# Fitting a Helical Minibinder to an Anti-Sigma Factor Antagonist

Exposed hydrophobic side chains beside charged and polar groups pose a chemical problem: a binder has to cover the former without leaving the latter stripped of water and unpaired. This site on an anti-sigma factor antagonist from Planctomycetota presented such a mixture.

Target sequence: MVDIRQLGDVSLVEFNTGSICDMAAIDTISKQLKKYIADNNPRKLIIDFSQVKFFTSQTLGLLLDIWRKLQSAGGEIVISGINPQLHRVFKITNLDKIFKFFPDSDAAAKSFEK

Starting binder, 65 residues: SEEEEEKFMLFYSIYEIFKDFAYKYGGIPEELEERFDKAEEEGDVEAFEKALDELEEFIKKLLQQ

This is the structural model for those sequences.
């Protein structure tokens, strides 16, 4: 459901589907990401939405769950490539106060180099 | 068209999230829901998008409390 790559000390998570709406898909992604975090303890995680056309309330819940796990371990999570219309969802739910947004994964990776 | 279908699916997915969120605060106005229903029935993407903008403003006002 997701492709996870390491770019130096940055972990890049890319969704390989345009739709993250199915509960089984969300559960699979959650387990995959939680295992990756447990195995690798990433400090810098990018979640790239560039291929994502649709998602659901459960997708937002997944992101919050991952954010909590990463933050408790001292890691940082950012979002890249999100469609402006889907970005409205984060704004209305105040999740834009939790997540930082970047136009693409390259910009997101550079944000960690401060 | 294929572009219009993707737009509609996108706006519909946002509408469902906004609607689920609004139900925590008593739901959305009946007349606004009827506008979504009509736009969907007629395949009127512009009308659906306009109704979605108004739903967004309705939710923003609810959250200011």
């Amino acid at each position: 459901m997701v492709d996870i790559r390491q770019l130096g000390d940055v972990s890049l998570v890319e969704f390989n589907t345009g739709s993250i709406c199915d509960m089984a898909a969300i559960d699979t992604i959650s387990k995959q990401l939680k295992k990756y975090i447990a195995d690798n303890n990433p400090r810098k995680l990018i979640i790239d939405f560039s291929q994502v056309k649709f998602f659901t309330s459960q997708t937002l819940g997944l992101l919050l769950d991952i954010w909590r796990k990463l933050q408790s371990a001292g890691g940082e999570i950012v979002i890249s490539g999100i469609n402006p219309q889907l970005h409205r969802v984060f704004k209305i739910t105040n999740l834009d106060k939790i997540f930082k947004f970047f136009p693409d994964s390259d910009a997101a990776a550079k944000s960690f180099e401060k | 068209s294929e572009e219009e279908e993707e737009k509609f699916m996108l706006f519909y997915s946002i509408y469902e999230i906004f609607k689920d969120f609004a139900y925590k605060y008593g739901g959305i106005p009946e007349e606004l829901e009827e506008r979504f229903d009509k736009a969907e029935e007629e395949g009127d993407v512009e009308a659906f998008e306009k109704a979605l903008d108004e739903l967004e403003e309705f939710i923003k006002k609810l959250l200011q409390q």

All structures and effects were computed rather than measured by experiment. The binder's helix 1 lay across the target's Phe54 loop and the target helix bearing Gln85, Arg88, Val89 and Ile92, while its helix 3 met Arg88 and Ile92. Each mutant was made from, and compared with, the best design so far, and only predicted improvements were carried forward.

## The end of helix 3

The first mutant, p.Leu63Lys, replaced a leucine that only grazed target Ile92. Its predicted engagement with the target intensified, and the substitution was kept. Lys63 hydrogen-bonded to target Asn94 and the backbone of Lys91 and Ile92, while binder Phe18 gained contact with Arg88. The lysine probably satisfied carbonyls exposed at the end of the target helix, which leucine could not do.

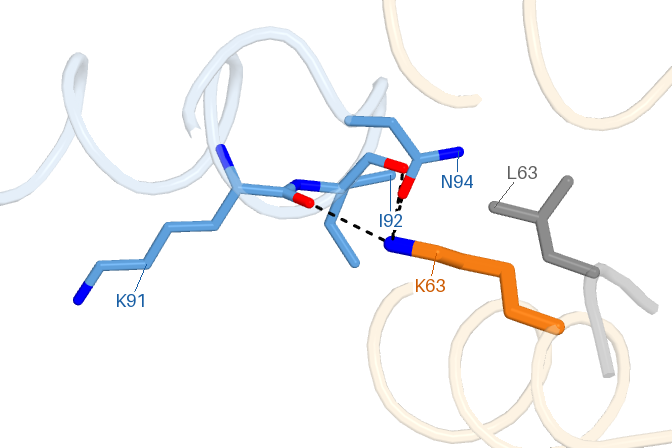
Substitution p.Leu63Lys beside target Lys91, Ile92 and Asn94, with the old side chain gray, the new one orange and target residues blue. Only one of the repeated predictions is pictured each time, with dashes for its possible hydrogen bonds; some don't hold up in repeat predictions, and the text doesn't count them.

## The middle of helix 1 and its surroundings

In p.Ile14Leu, an isoleucine resting against target Gln85 and Val89 became its isomer. Taken alone, this mutant was expected to bind about as tightly as the best design so far, so Ile14 stayed. Leucine reached the same residues, suggesting tolerance for a shifted branch point.

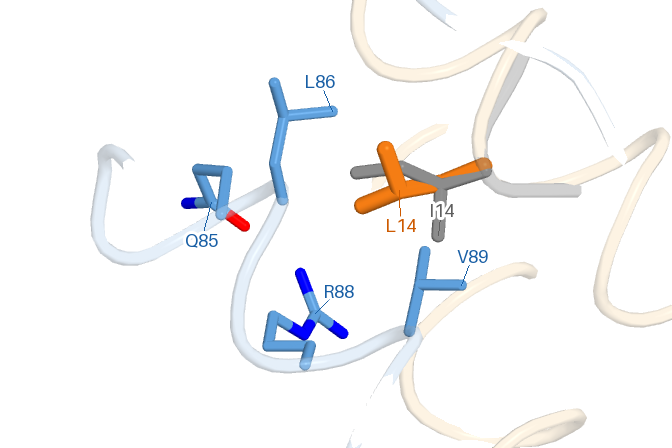
Substitution p.Ile14Leu among target Gln85, Leu86, Arg88 and Val89.

The mutant p.Glu2Pro/p.Asp20Glu/p.Asp53Asn changed Glu2, which had no lasting target contact, Asp20, which brushed target Ser57, and Asp53, which formed a salt bridge with Arg88. The combination appeared to improve modelled binding and was retained. Pro2 also lacked a steady partner, Glu20 hydrogen-bonded to Ser57, and Asn53 held Arg88 through a hydrogen bond. Glutamate's extra reach may have helped, but no substitution was tested separately.

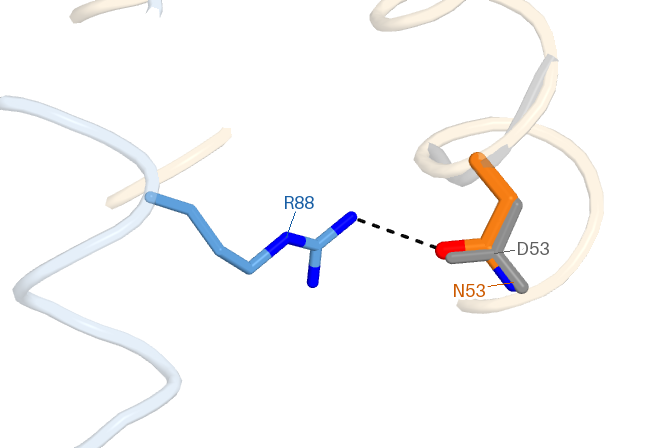
Substitution p.Asp53Asn beside target Arg88.

Next came p.Leu10Arg/p.Ile17His/p.Phe18Lys/p.Phe21Ile. On the target, Leu10 had touched Phe54, Gln85 and Leu86; Ile17 had met Phe55, Thr56, Ser57 and Val89; Phe18 had covered Arg88, Val89 and Ile92; and Phe21 had reached Ile92 and Thr93. With these substitutions, the binder's predicted hold loosened greatly. No reliable bound arrangement emerged, plausibly because charged and polar groups now faced a largely hydrophobic surface.

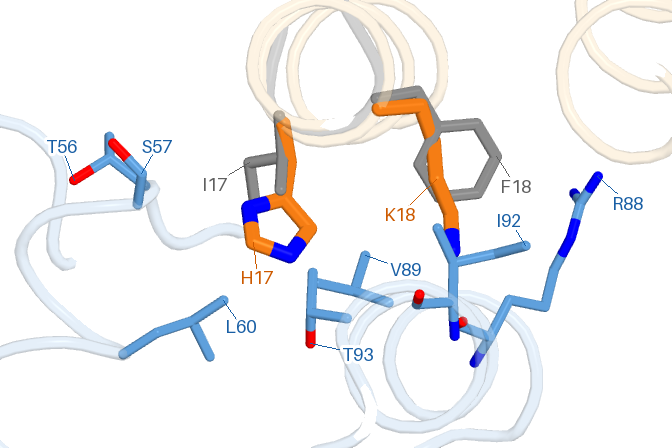
Substitutions p.Ile17His/p.Phe18Lys, overlaid on the earlier pose, near target Thr56, Ser57, Arg88, Val89 and Ile92.

The mutant p.Leu10Asn/p.Phe21Met/p.Asn53Tyr altered the same Leu10 and Phe21 contacts, along with the hydrogen bond to target Arg88. Its computed engagement faded sharply, and the binder could not be placed with confidence. Lost nonpolar surface or a bulky tyrosine beside Arg88 could have been responsible.

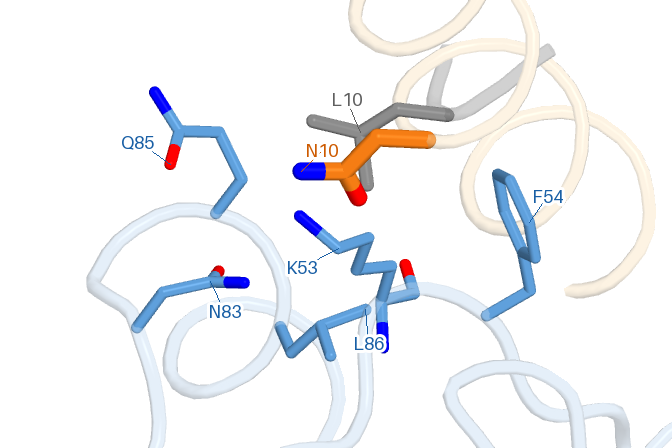
Substitution p.Leu10Asn near target Phe54, Gln85 and Leu86.

## The salt bridges and neighboring packing

In p.Glu6Gln/p.Ile14Phe/p.Glu56His/p.Lys60Gln, the outgoing glutamates had paired with target Lys53 and Arg88, respectively, while Ile14 had touched Gln85 and Val89, and Lys60 had touched Ile92. This mutant was predicted to bind far less tightly than the best design so far. Its position on the target was uncertain, perhaps because both salt bridges were removed while a large ring crowded position 14.

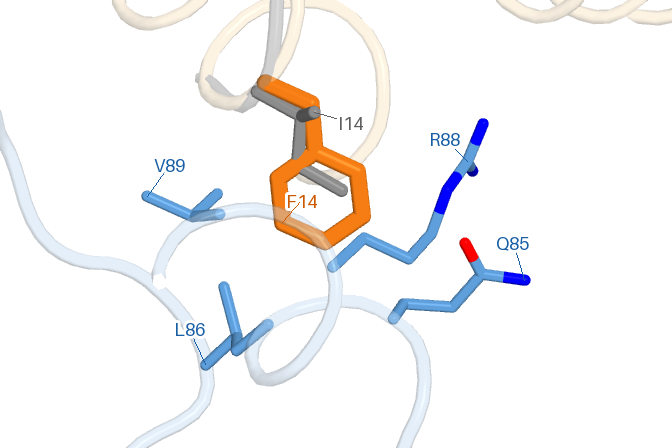
Substitution p.Ile14Phe, overlaid on the earlier pose, among target Gln85, Leu86, Arg88 and Val89.

The pair p.Ile17Ala/p.Phe18Pro replaced neighbors that together spanned the target from Phe55 across Val89 to Ile92. It appeared to impair modelled binding severely, leaving no dependable complex. Alanine offers little packing surface, and proline lacks the amide hydrogen that a helix needs, so both contact and fold may have suffered.

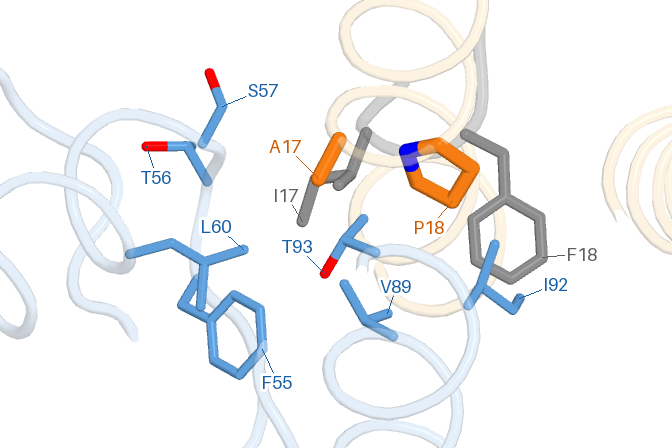
Substitutions p.Ile17Ala/p.Phe18Pro facing target Phe55, Thr56, Val89 and Ile92.

The substitution p.Glu56Asp shortened the acid that paired with target Arg88 and leaned against Ile92. With it, the predicted hold loosened. Aspartate kept both interactions, so the contacts alone did not explain the loss, although the shorter chain may have met arginine at a poorer angle.

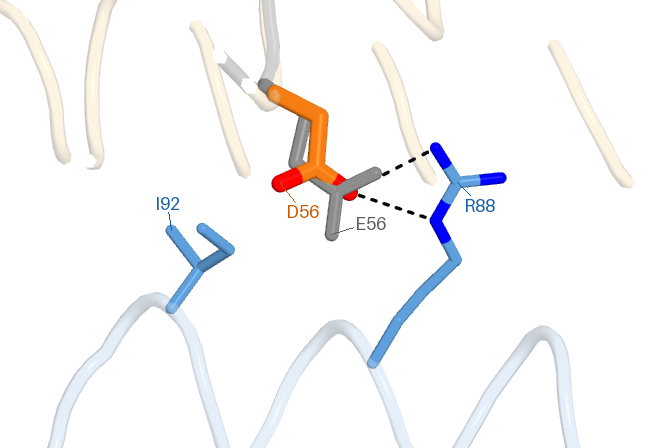
Substitution p.Glu56Asp beside target Arg88 and Ile92.

The mutant p.Glu6Arg/p.Ile17Leu/p.Glu56Tyr changed the partners of target Lys53 and Arg88, plus the isoleucine between the target's loop and Val89. Its predicted engagement fell steeply, and no trustworthy placement was found. Arg6 might have repelled Lys53, and tyrosine could not supply the charge of Glu56. The effect of Leu17 itself remained unknown.

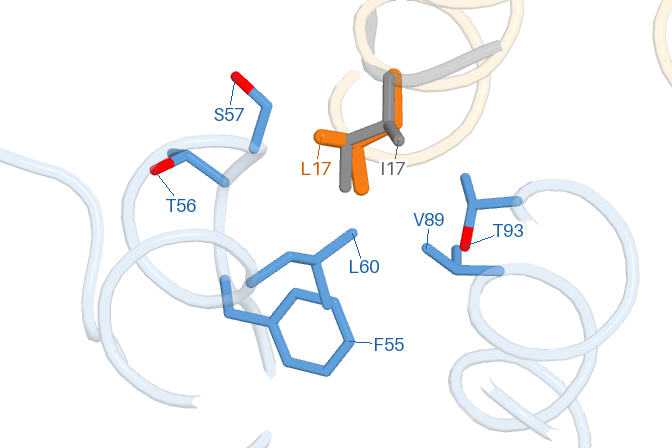
Substitution p.Ile17Leu, overlaid on the earlier pose, near target Phe55, Thr56, Ser57 and Val89.

In p.Met9Trp/p.Phe18His, the methionine had rested on target Phe54, and the phenylalanine on Arg88, Val89 and Ile92. This mutant was expected to bind less tightly than the best design so far. Trp9 still met Phe54, while His18 kept Val89 and Ile92 but lost Arg88. The smaller, more polar ring perhaps covered this patch less well, though tryptophan could also have contributed.

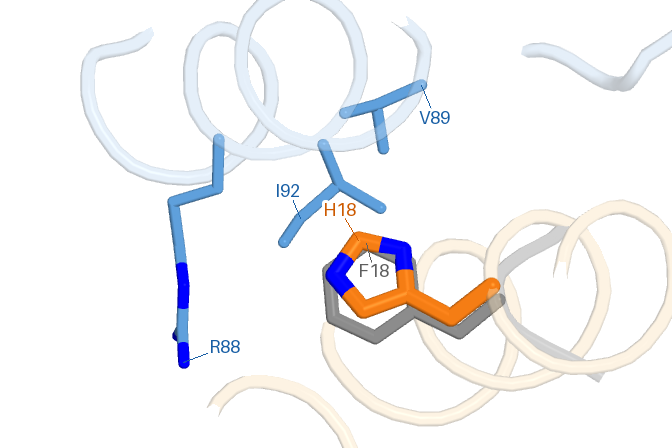
Substitution p.Phe18His against target Arg88, Val89 and Ile92.

The substitution p.Glu56Met put a neutral chain of similar length in place of the acid touching target Arg88 and Ile92. It appeared to impair computed binding greatly, and the binder had no well-defined position. Together with the milder loss for aspartate, this suggested that negative charge mattered most here, and reach second.

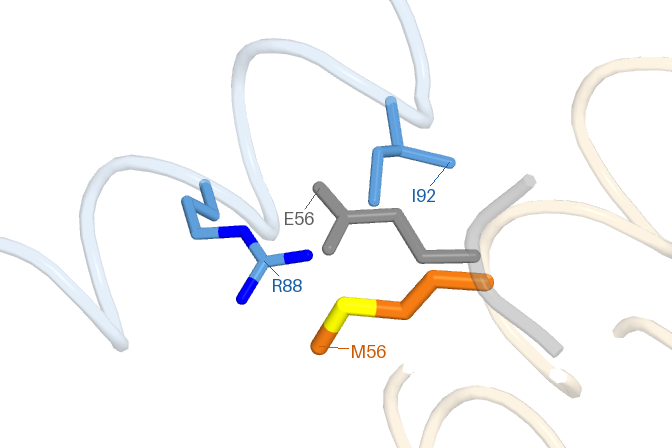
Substitution p.Glu56Met beside target Arg88 and Ile92.

## Between the Phe54 loop and Gln85

The mutant p.Ser13Asn/p.Lys60Glu changed a serine against target Phe54 and a lysine against Ile92. With this pair, the predicted hold tightened, and both were carried forward. Asn13 kept the Phe54 contact and added a hydrogen bond to the backbone of target Phe55. Glu60 still touched Ile92, although binder Glu56 no longer did. The longer amide plausibly helped by reaching the loop backbone, but the charge reversal near a basic target helix might also have mattered.

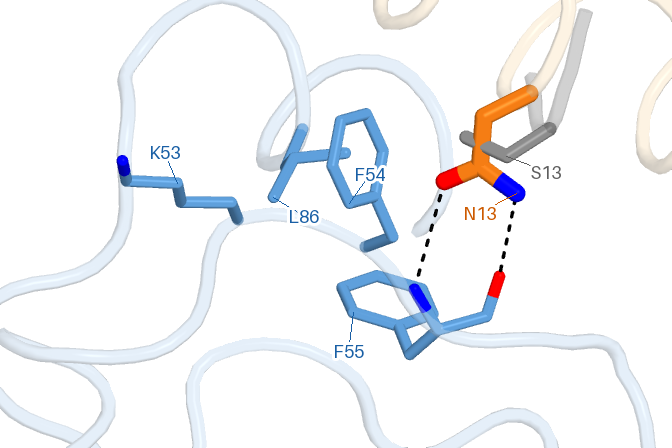
Substitution p.Ser13Asn near target Lys53, Phe54, Phe55 and Leu86.

The substitution p.Leu10Met replaced a leucine that by then touched target Gln85 and Leu86. Predicted engagement remained about steady, and the mutant was set aside. Methionine contacted only Gln85, suggesting that touching Leu86 was dispensable.

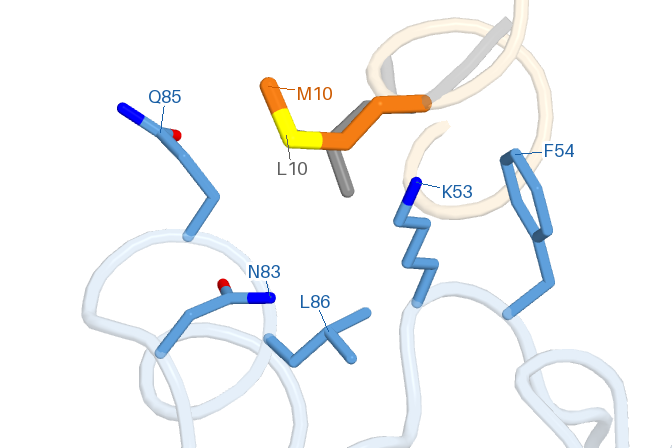
Substitution p.Leu10Met near target Phe54, Gln85 and Leu86.

It recurred in p.Leu10Met/p.Phe11Ala/p.Ile14Val/p.Ile59Leu, where Phe11 had touched target Gln85, Ile14 had met Gln85 and Val89, and Ile59 had met Ile92. This mutant was predicted to bind more tightly and became the best design so far. Met10 now lay against Phe54, Ala11 only skimmed Gln85, and Val14 and Leu59 kept their predecessors' partners. Elsewhere, binder Glu49 gained a hydrogen bond to Gln85 and a salt bridge with Arg88, and binder Leu52 settled against Arg88. Smaller side chains on helix 1 may have let helix 3 approach, although no single substitution could be credited.

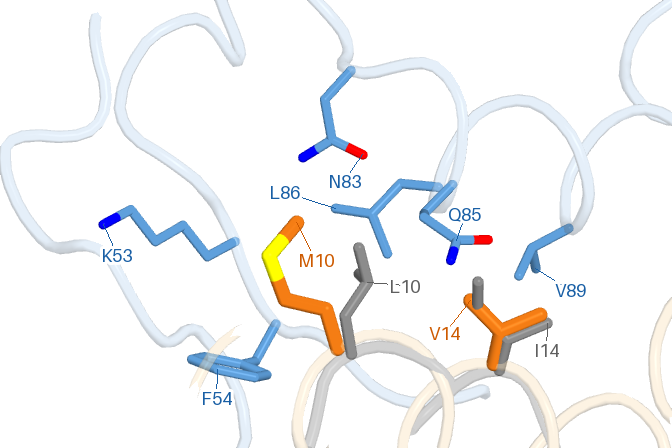
Substitutions p.Leu10Met/p.Ile14Val near target Phe54, Gln85, Leu86 and Val89.

## The binder's tail and the Ile92 patch

The substitution p.Gln64Ala trimmed a residue without any persistent target partner. It appeared to have essentially no effect on modelled binding and was not adopted. Alanine likewise made no steady contact, consistent with a position outside the interface.

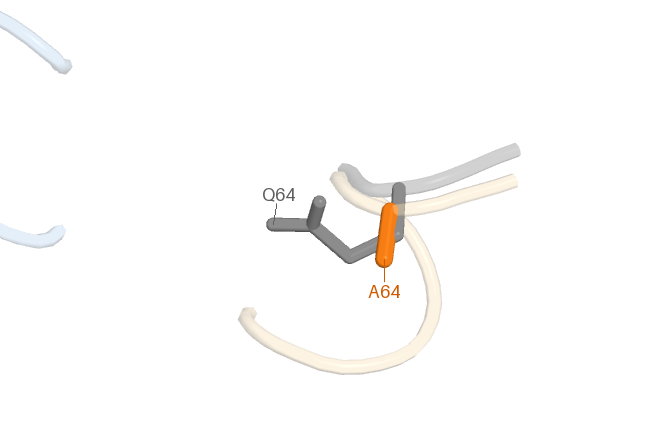
Substitution p.Gln64Ala, with no target residue near enough to draw.

The mutant p.Phe18Trp/p.Glu60Gln enlarged the ring over target Arg88, Val89 and Ile92 and neutralized an acid beside Ile92. With these substitutions, the predicted hold loosened greatly. Trp18 kept Arg88 and Ile92 but lost Val89, Gln60 stayed against Ile92, and binder Glu56 regained contact with it. Binder Glu49 lost its bonds to Gln85 and Arg88, and Leu52 parted from Arg88. The larger ring may have wedged helix 3 away, though the lost charge could have shared the blame.

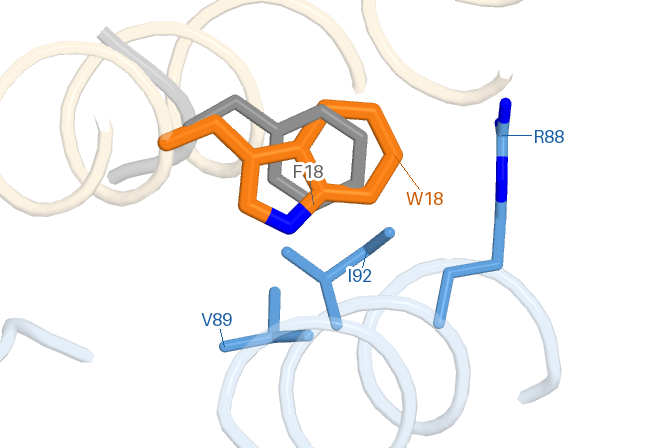
Substitution p.Phe18Trp against target Arg88, Val89 and Ile92.

## The interface as a whole

The best design overall carried p.Glu2Pro/p.Leu10Met/p.Phe11Ala/p.Ser13Asn/p.Ile14Val/p.Asp20Glu/p.Asp53Asn/p.Ile59Leu/p.Lys60Glu/p.Leu63Lys. It was predicted to bind far better than the starting binder, with a confidently modelled interface.

Its sequence: SPEEEEKFMMAYNVYEIFKEFAYKYGGIPEELEERFDKAEEEGDVEAFEKALNELEEFLEKLKQQ

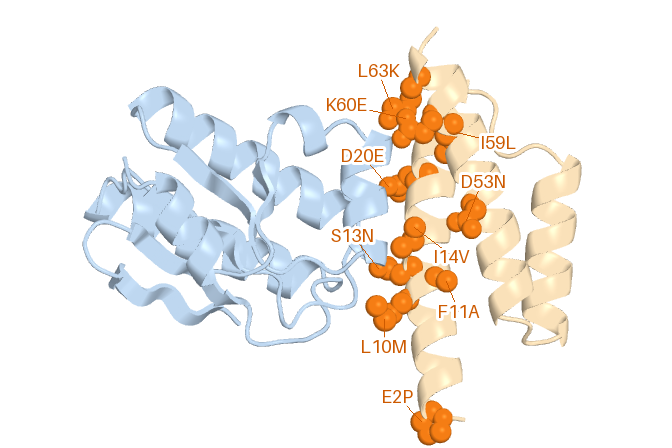
The final complex, with the target pale blue, the binder pale orange and side chains that differ from the start as orange spheres.

The predictions favored a hydrophobic stripe on the binder: Met9 and Met10 against target Phe54, modest aliphatic residues at 14 and 17 against Val89, and Phe18, Phe21 and Leu59 around Ile92. At the rim, they favored polar side chains able to reach a target partner: Glu6 for Lys53, Asn13 for the Phe55 backbone, Glu20 for Ser57, and Lys63 for Asn94 and the adjoining helix end. Target Arg88 was best served by Glu56, accompanied by Glu49, Leu52 and Asn53.

The clearest changes to avoid were shortening or neutralizing Glu56. On the weaker evidence of combined substitutions, the predictions also disfavored polar residues or proline within the stripe, loss of the acid at 6, an aromatic ring at 14, and a ring larger than phenylalanine's at 18.